# Antibody variants against a Bradyrhizobium DUF2188 protein

The target is a DUF2188 domain-containing protein from Bradyrhizobium.

Target sequence, possibly one domain of the protein: MMQQYRAYLVGENGVFRSAEAFEAPSDSSALAFAKQFTRLGKVEVWQLGRKVAVLESEQSRPPEPSRPTLTRQ

Starting antibody Fv, numbered sequentially along each chain: VH: EVQLVQSGAEVKKPGSSVKVSCKASGGTFRDSRLSWVRQAPGQGLEWMGVIVVIYEAKDYAQKFQGRVTITADESTSTAYMELSSLRSEDTAVYYCARGPYDDYDNAFDYWGQGTLVTVSS VL: NFMLTQPHSVSESPGKTVTISCTRSSGSITDRDVQWYQQRPGSAPTTVIYRNNERLSGVPDRFSGSIDSSSNSASLTISGLKTEDEADYYCQSGEFFKSYAVFGGGTKLTVL

Computed backbone of the complex, before any changes:
């Protein structure tokens, strides 16, 4: 069952600077999808009034592998 | 090599719905970030929404929120876009476009051939 | 949200060089990578450039992309123009905190 989630970009003072609504079937899928939003900072993922998790900024995580090279058909 | 083959052209009346399919072959469907992009006659490209297949997570352009539904069926390697409450301005070619599930810049490496949807009375 | 502005049309002779601009209206052009797509008449788009300046496999090296942060723009440059390059070209970018893709309005390239 698809559920509504919101990702919030958290500013340095704890104030939400931006928000994005999206759909996912579970908390784990929502968190995996919301990882893309952490490049600008810490992200809180919510479902209505329930805080699902806090995702750390990409800048505060260990370096990740290079992005895949795209190929043409 | 990934190939995206879309369903055939459709003629629809205002107020009805259309469901366009996009069948992927030659790659791992599950690893796909599949977007739908449309192009009205003589106009540019307009992004409609995305499904990240491995997560079943979806996001829609606000313009289409409430009218568009994007789904994927892993068993047939087919994505679908359904647009409801059709109007004449929805007349366009509808494309599916694919990139890797973890490419967050939304780069597309493969495009379907397009599906013309004509909405007329 | 922001817009990507491209010239409506450009033209140049075979063998010459053309540059197609893509100017971002708000925020920085460097916030997200810029892609470029080619669309020949009656055909689906195909990807030419991704990650600002990387060519997809099979794209000739006469196609190049660049970013100019001082003018807040991206550019597609095509050298050694061929008649087969005649097409519409679209730039595409996005915002970090959004899933959506933003396309430029498109540029018709005519090779005279």

Every structure and binding outcome here is a computed prediction, with no affinity measurement behind it.

## The heavy-chain loops and their neighbours

Heavy-chain p.Lys58Tyr/p.Tyr110Ser replaces a lysine that lies against target Met2 and pairs backbones with target Glu23, and a tyrosine resting on target Arg72 and Gln73. How does this variant stack up against the starting sequence?

Prediction: Far behind it. No reliable bound structure emerges, so contacts cannot show which mutation is responsible. The start remains the parent sequence, the best so far, on which each new variant is built.

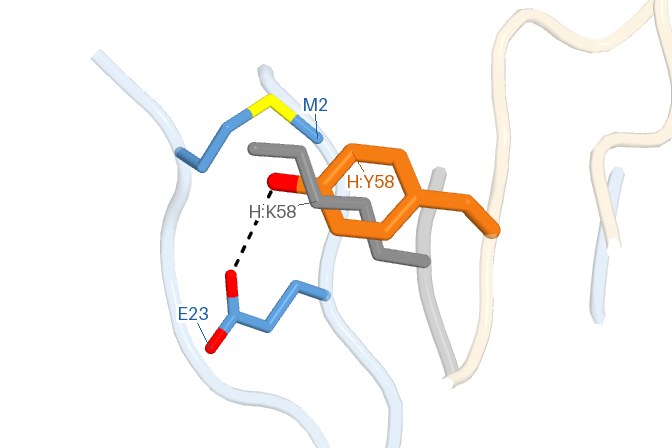
Heavy-chain p.Lys58Tyr beside target Met2 and Glu23, with the old side chain gray, the new one orange and target residues blue. Only one of the repeated predictions is pictured each time, with dashes for its possible hydrogen bonds; the text goes by what most predictions agree on, which may be fewer bonds.

Light-chain p.Asp33Gly/p.Ser99Gln changes an aspartate salt-bridged to target Arg67 and a serine that grazes target Glu20, Phe33, Gln36 and Phe37. Does it help or hurt?

Prediction: It hurts, and the parent sequence stays. The binding geometry is uncertain. Glycine cannot keep the salt bridge, a plausible cost, though the larger glutamine may also contribute.

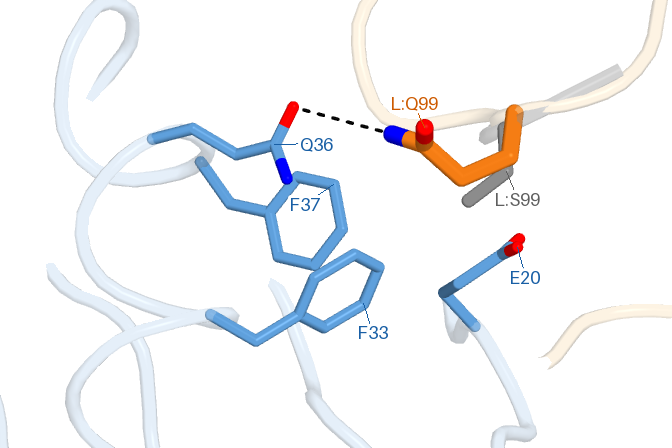
Light-chain p.Ser99Gln near target Glu20, Phe33, Gln36 and Phe37.

Heavy-chain p.Val52Ile/p.Glu56Arg alters two CDR-H2 residues that touch target Phe33 and Pro25, respectively. Does it improve or worsen binding?

Prediction: Neither; it looks neutral and is not carried forward. Both contacts persist, suggesting that these sites tolerate a slightly larger hydrophobic group and a reversed charge.

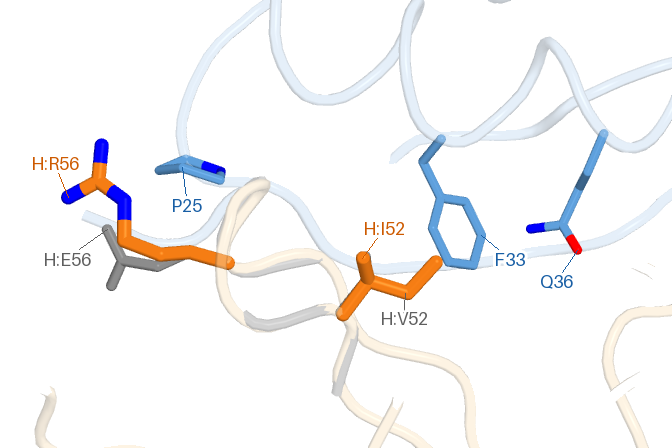
Heavy-chain p.Val52Ile/p.Glu56Arg with target Pro25, Phe33 and Gln36.

## The target's tail

Heavy-chain p.Asp109Leu/light-chain p.Leu56Pro changes an aspartate against target Leu70 and a leucine spanning target Leu70, Thr71 and Arg72. Would it be expected to raise or lower binding relative to the parent sequence?

Prediction: Lower it sharply, most likely, so the parent sequence stays. The complex cannot be modelled with confidence. Proline may distort CDR-L2 beside the tail, but the lost aspartate could matter too.

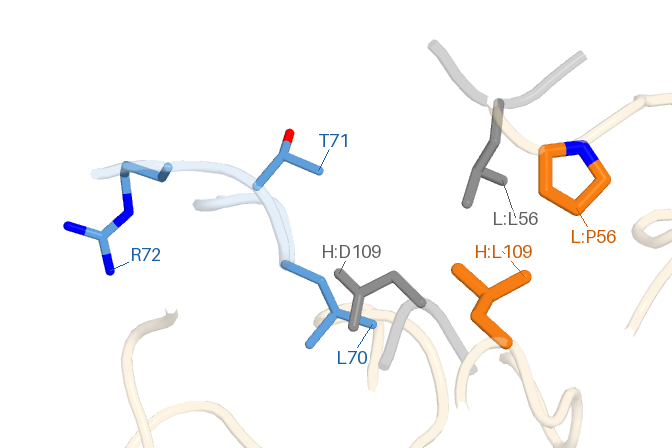
Heavy-chain p.Asp109Leu/light-chain p.Leu56Pro beside target Leu70, Thr71 and Arg72.

Heavy-chain p.Pro100Asp/p.Ala107Ile lies in CDR-H3, where the proline rests on target Leu70 and the alanine only just reaches it. How does this variant compare with the parent sequence?

Prediction: Ahead of it, and both mutations are carried forward. Asp100 forms a salt bridge with target Arg67, and Ile107 settles against Leu70. Heavy-chain Asp109 leaves Leu70, and light-chain Arg51 loses its hydrogen bond to the Arg67 backbone. An acid plus a larger hydrophobic group probably suits this tail's mix of arginine and leucine.

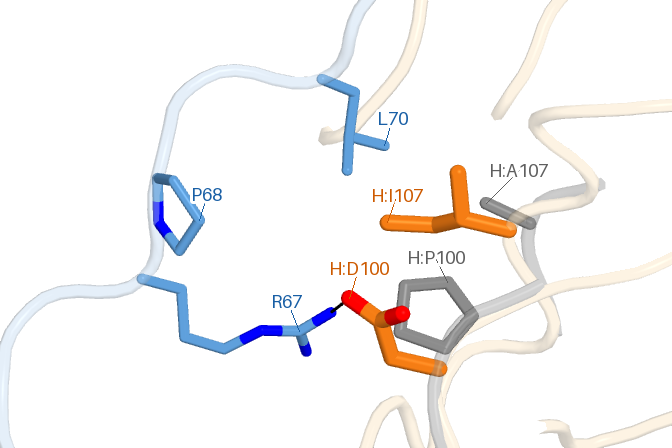
Heavy-chain p.Pro100Asp/p.Ala107Ile with target Arg67, Pro68 and Leu70.

## Across the strand, helix and tail

Heavy-chain p.Glu56Gly/light-chain p.Ser99Asn replaces the glutamate on target Pro25 and the serine loosely facing target Glu20, Phe33, Gln36 and Phe37. Does the pair help or hurt?

Prediction: It hurts and is dropped. Gly56 only brushes Pro25, and Asn99 gains no firm contact. Heavy-chain Tyr55 and Tyr104 lose packing against target Ser29 and Lys35, respectively. Glycine may loosen CDR-H2, although its effect is not isolated.

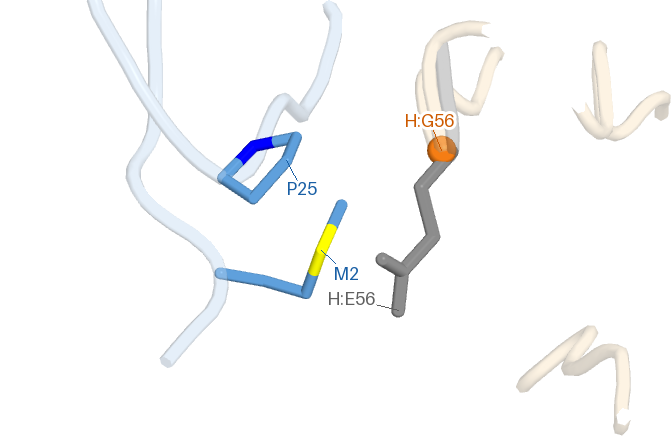
Heavy-chain p.Glu56Gly near target Met2 and Pro25.

Heavy-chain p.Asp100Asn/light-chain p.Ser99Met changes the aspartate paired with target Arg67 and that same lightly engaged serine. Does binding improve or worsen?

Prediction: It worsens, leaving the parent sequence in place. Met99 contacts target Glu20 and Phe33 and makes a backbone hydrogen bond to Glu20, but Asn100 has no stable partner. Heavy-chain hydrogen bonds to target Ser29 and Gln36 also disappear. These losses, with the salt bridge, seem to outweigh the new packing.

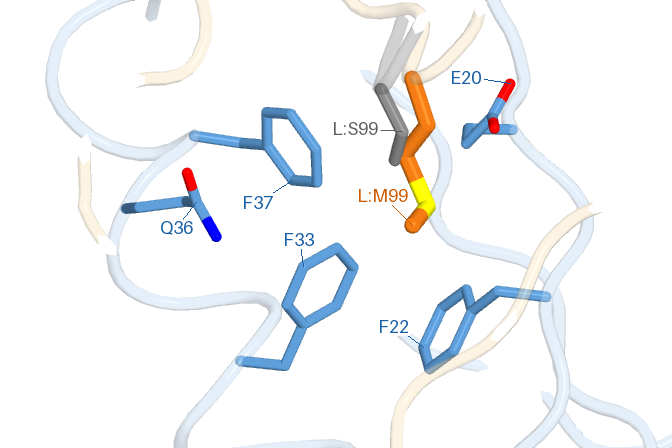
Light-chain p.Ser99Met among target Glu20, Phe22, Phe33, Gln36 and Phe37.

Heavy-chain p.Ala57Thr/light-chain p.Leu56Tyr enlarges an alanine on target Phe33 and the leucine along target Leu70, Thr71 and Arg72. Would this raise or lower binding?

Prediction: Lower it, most likely; neither mutation is kept. Thr57 adds target Ala24 and Ser29, while heavy-chain Tyr55 loses packing on Ser29 and Phe33. Tyr56 sits farther along the tail, on target Arg72 and Gln73. The larger residues may displace useful contacts even as they add others.

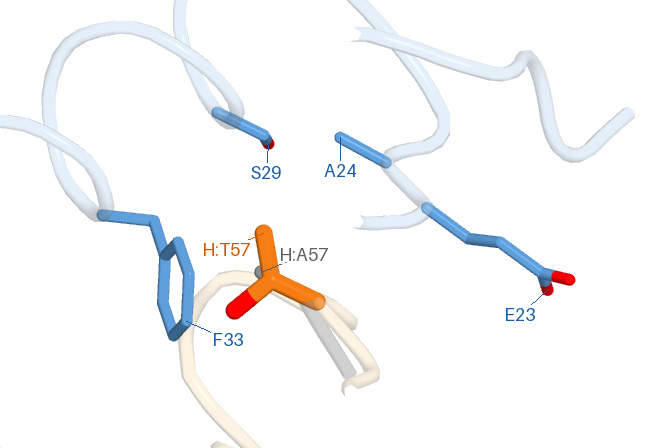
Heavy-chain p.Ala57Thr with target Glu23, Ala24, Ser29 and Phe33.

Heavy-chain p.Asp100Ile/light-chain p.Leu56Val replaces the acid facing target Arg67 and shortens the same tail-contacting leucine. How does it stack up against the parent sequence?

Prediction: Far behind it, and it is set aside. Ile100 lies against target Pro68 and Leu70, while Val56 keeps the leucine's three partners. Losing the salt bridge is a likely cost, consistent with the Asn100 variant, though valine may also fit less snugly.

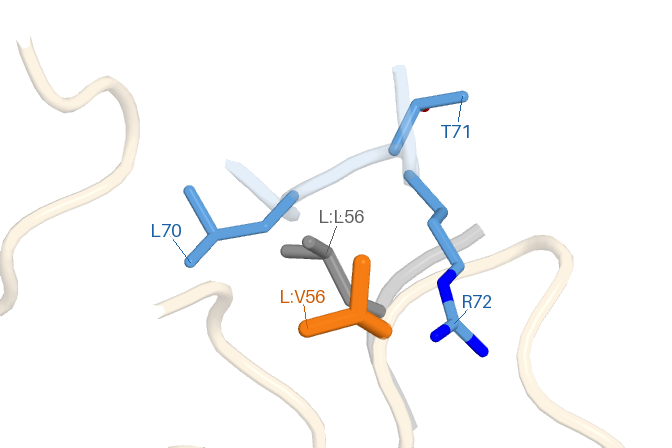
Light-chain p.Leu56Val beside target Leu70, Thr71 and Arg72.

## The CDR3 loops at the helix and strand

Heavy-chain p.Tyr104His/light-chain p.Lys98Gly changes a tyrosine against target Lys35 and Gln36 and a lysine salt-bridged to target Glu20. Does this help or hurt?

Prediction: It helps, and the variant becomes the parent sequence. His104 retains Gln36, while Gly98 only skims Glu20 and target Phe37. Heavy-chain Asp59 and light-chain Glu95 now lie close to Glu20, despite sharing its charge. The contacts do not explain the gain.

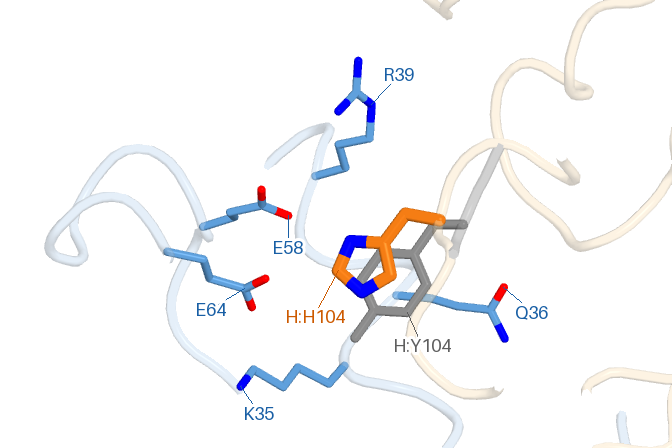
Heavy-chain p.Tyr104His near target Lys35, Gln36 and Arg39.

Light-chain p.Phe96Ile/p.Phe97Trp alters two CDR-L3 rings. Phe96 touches target Leu9 and Leu40, and Phe97 nestles among target strand residues 7–9 and 18–20, Phe37, Leu40 and Val43. Does the pair improve or worsen binding?

Prediction: It worsens it greatly, so both phenylalanines stay. Ile96 keeps only Leu40. Trp97 retains most partners and hydrogen-bonds to target Ser18, but loses Val43, while heavy-chain Asp59 stops packing against target Glu20 and Phe22. This largely hydrophobic patch may prefer phenylalanine's shape at one or both positions.

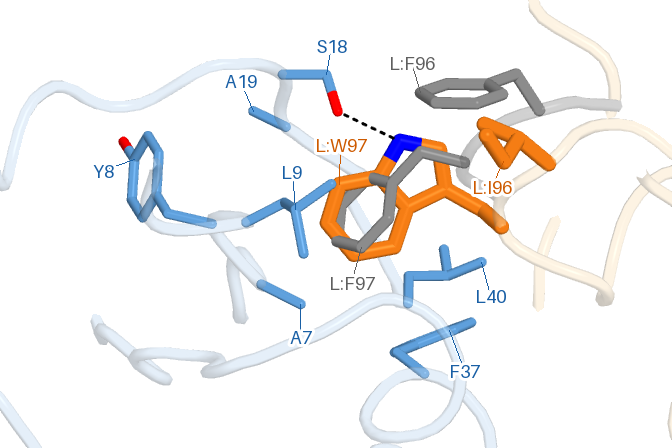
Light-chain p.Phe96Ile/p.Phe97Trp among target Leu9, Ser18, Phe37 and Leu40.

Heavy-chain p.Leu34Ile/p.Asn106Tyr changes residues in CDR-H1 and CDR-H3 that have no lasting target contact. Would it be expected to raise or lower binding?

Prediction: Raise it, most likely, and both mutations join the parent sequence. Ile34 still has no stable target partner. Tyr106 hydrogen-bonds to target Gln36 as heavy-chain Arg33 gives up its own bond there, and new packing appears at target Glu23, Ala24 and Phe37. Tyrosine's longer reach may seat the antibody better, though Ile34 could act indirectly.

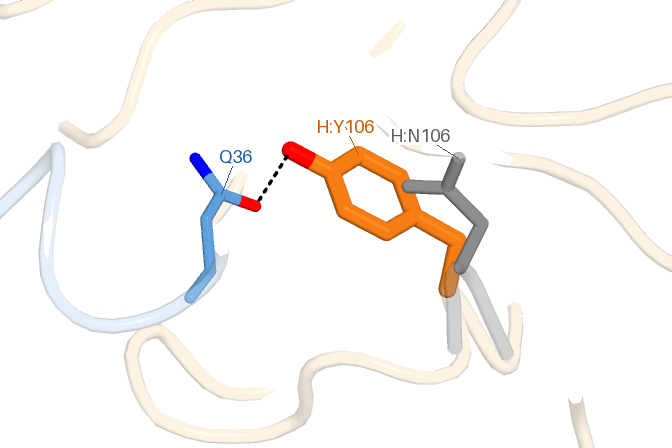
Heavy-chain p.Asn106Tyr beside target Gln36.

## The strand edge and the tail

Light-chain p.Leu56Trp/p.Gly98Tyr replaces the leucine on target Leu70 and Arg72 and a glycine that now makes a backbone hydrogen bond to target Glu20. How does it compare with the parent sequence?

Prediction: Far behind it, and it is not kept. There is no dependable bound arrangement to inspect. A bulky ring could crowd either site, or CDR-L3 may need glycine's backbone freedom.

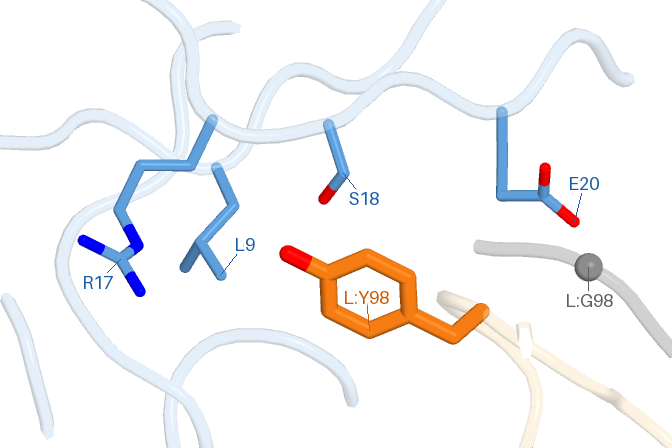
Light-chain p.Gly98Tyr near target Leu9, Arg17, Ser18 and Glu20.

Heavy-chain p.Asp109Gln/p.Tyr110Glu changes residues now resting on target Arg72 and Gln73, respectively. Does it help or hurt?

Prediction: Neither, so the parent sequence stands. Gln109 contacts target Leu70, and Glu110 finds no consistent partner. The tyrosine's contact with the tip of the tail appears dispensable in this pairing.

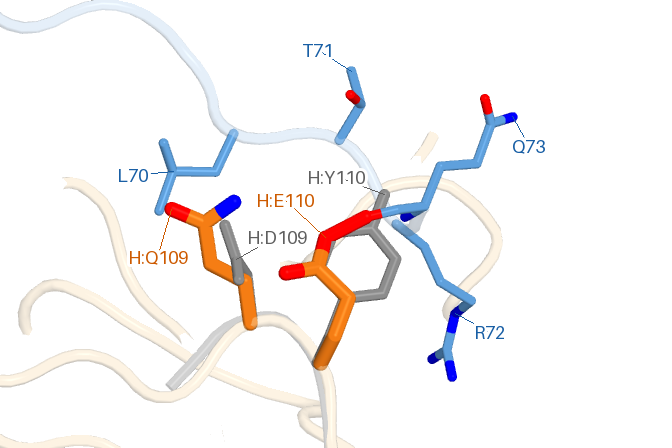
Heavy-chain p.Asp109Gln/p.Tyr110Glu with target Leu70, Thr71, Arg72 and Gln73.

Heavy-chain p.Ala57Val/p.Asp109Leu replaces the alanine against target Ala24 and Phe33 and the aspartate on target Arg72. Does it improve or worsen binding?

Prediction: It worsens it greatly and is dropped. Val57 adds target Phe22, and Leu109 shifts to target Leu70. Heavy-chain Lys58 loses packing on target Glu23, as does light-chain Tyr100 on Phe33. A branched residue at 57 may disturb its neighbours, or position 109 may need a polar side chain; both readings fit the earlier variants.

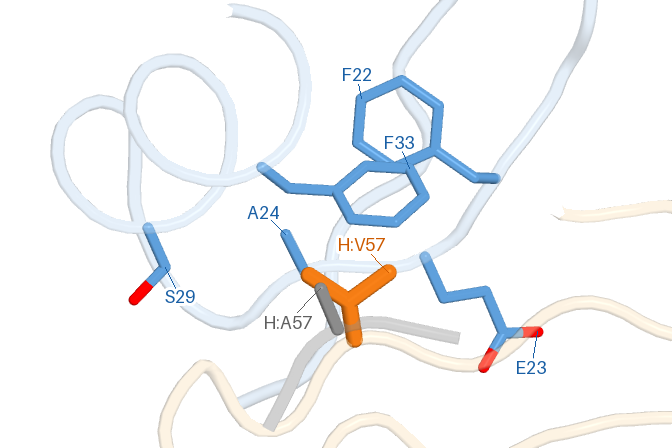
Heavy-chain p.Ala57Val with target Phe22, Glu23, Ala24, Ser29 and Phe33.

## The whole interface

The best design combines heavy-chain p.Leu34Ile/p.Pro100Asp/p.Tyr104His/p.Asn106Tyr/p.Ala107Ile with light-chain p.Lys98Gly. It is predicted to bind far better than the start, and its interface is modelled with confidence.

Its sequence: VH: EVQLVQSGAEVKKPGSSVKVSCKASGGTFRDSRISWVRQAPGQGLEWMGVIVVIYEAKDYAQKFQGRVTITADESTSTAYMELSSLRSEDTAVYYCARGDYDDHDYIFDYWGQGTLVTVSS VL: NFMLTQPHSVSESPGKTVTISCTRSSGSITDRDVQWYQQRPGSAPTTVIYRNNERLSGVPDRFSGSIDSSSNSASLTISGLKTEDEADYYCQSGEFFGSYAVFGGGTKLTVL

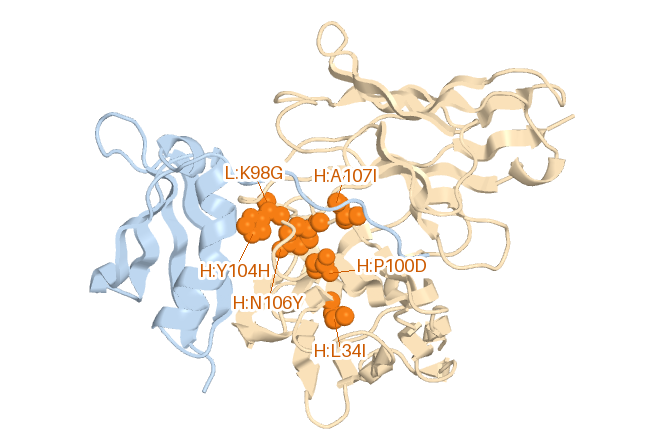
The final complex, with the target pale blue, the antibody pale orange and side chains that differ from the start as orange spheres.

Because every variant carries two mutations, the preferences of single positions are inferences.

Along the target's tail, the predictions favor acids facing the arginines and medium-sized hydrophobic residues around Leu70. In the best design, heavy-chain Asp100 pairs with target Arg72, while heavy-chain Asp103 and Asp105 and light-chain Asp33 engage target Arg67. Heavy-chain Ile107 and light-chain Leu56 cover Leu70, alongside light-chain Tyr50.

On the helix and strands, they favor light-chain Phe96 and Phe97 around target Phe37, light-chain Gly98 beside target Glu20, and the polar rings of heavy-chain His104 and Tyr106 at target Gln36. Heavy-chain Ala57 supplies a small side chain against target Phe33, next to the backbone pairing of heavy-chain Lys58 with target Glu23.

The predictions argue against removing the charge at heavy-chain 100, branching at heavy-chain 57, leucine at heavy-chain 109, enlarging light-chain Ser99, and replacing light-chain Leu56 or the CDR-L3 phenylalanine pair. Added contacts alone are a poor guide, since several variants gain them while losing both neighbouring contacts and predicted binding.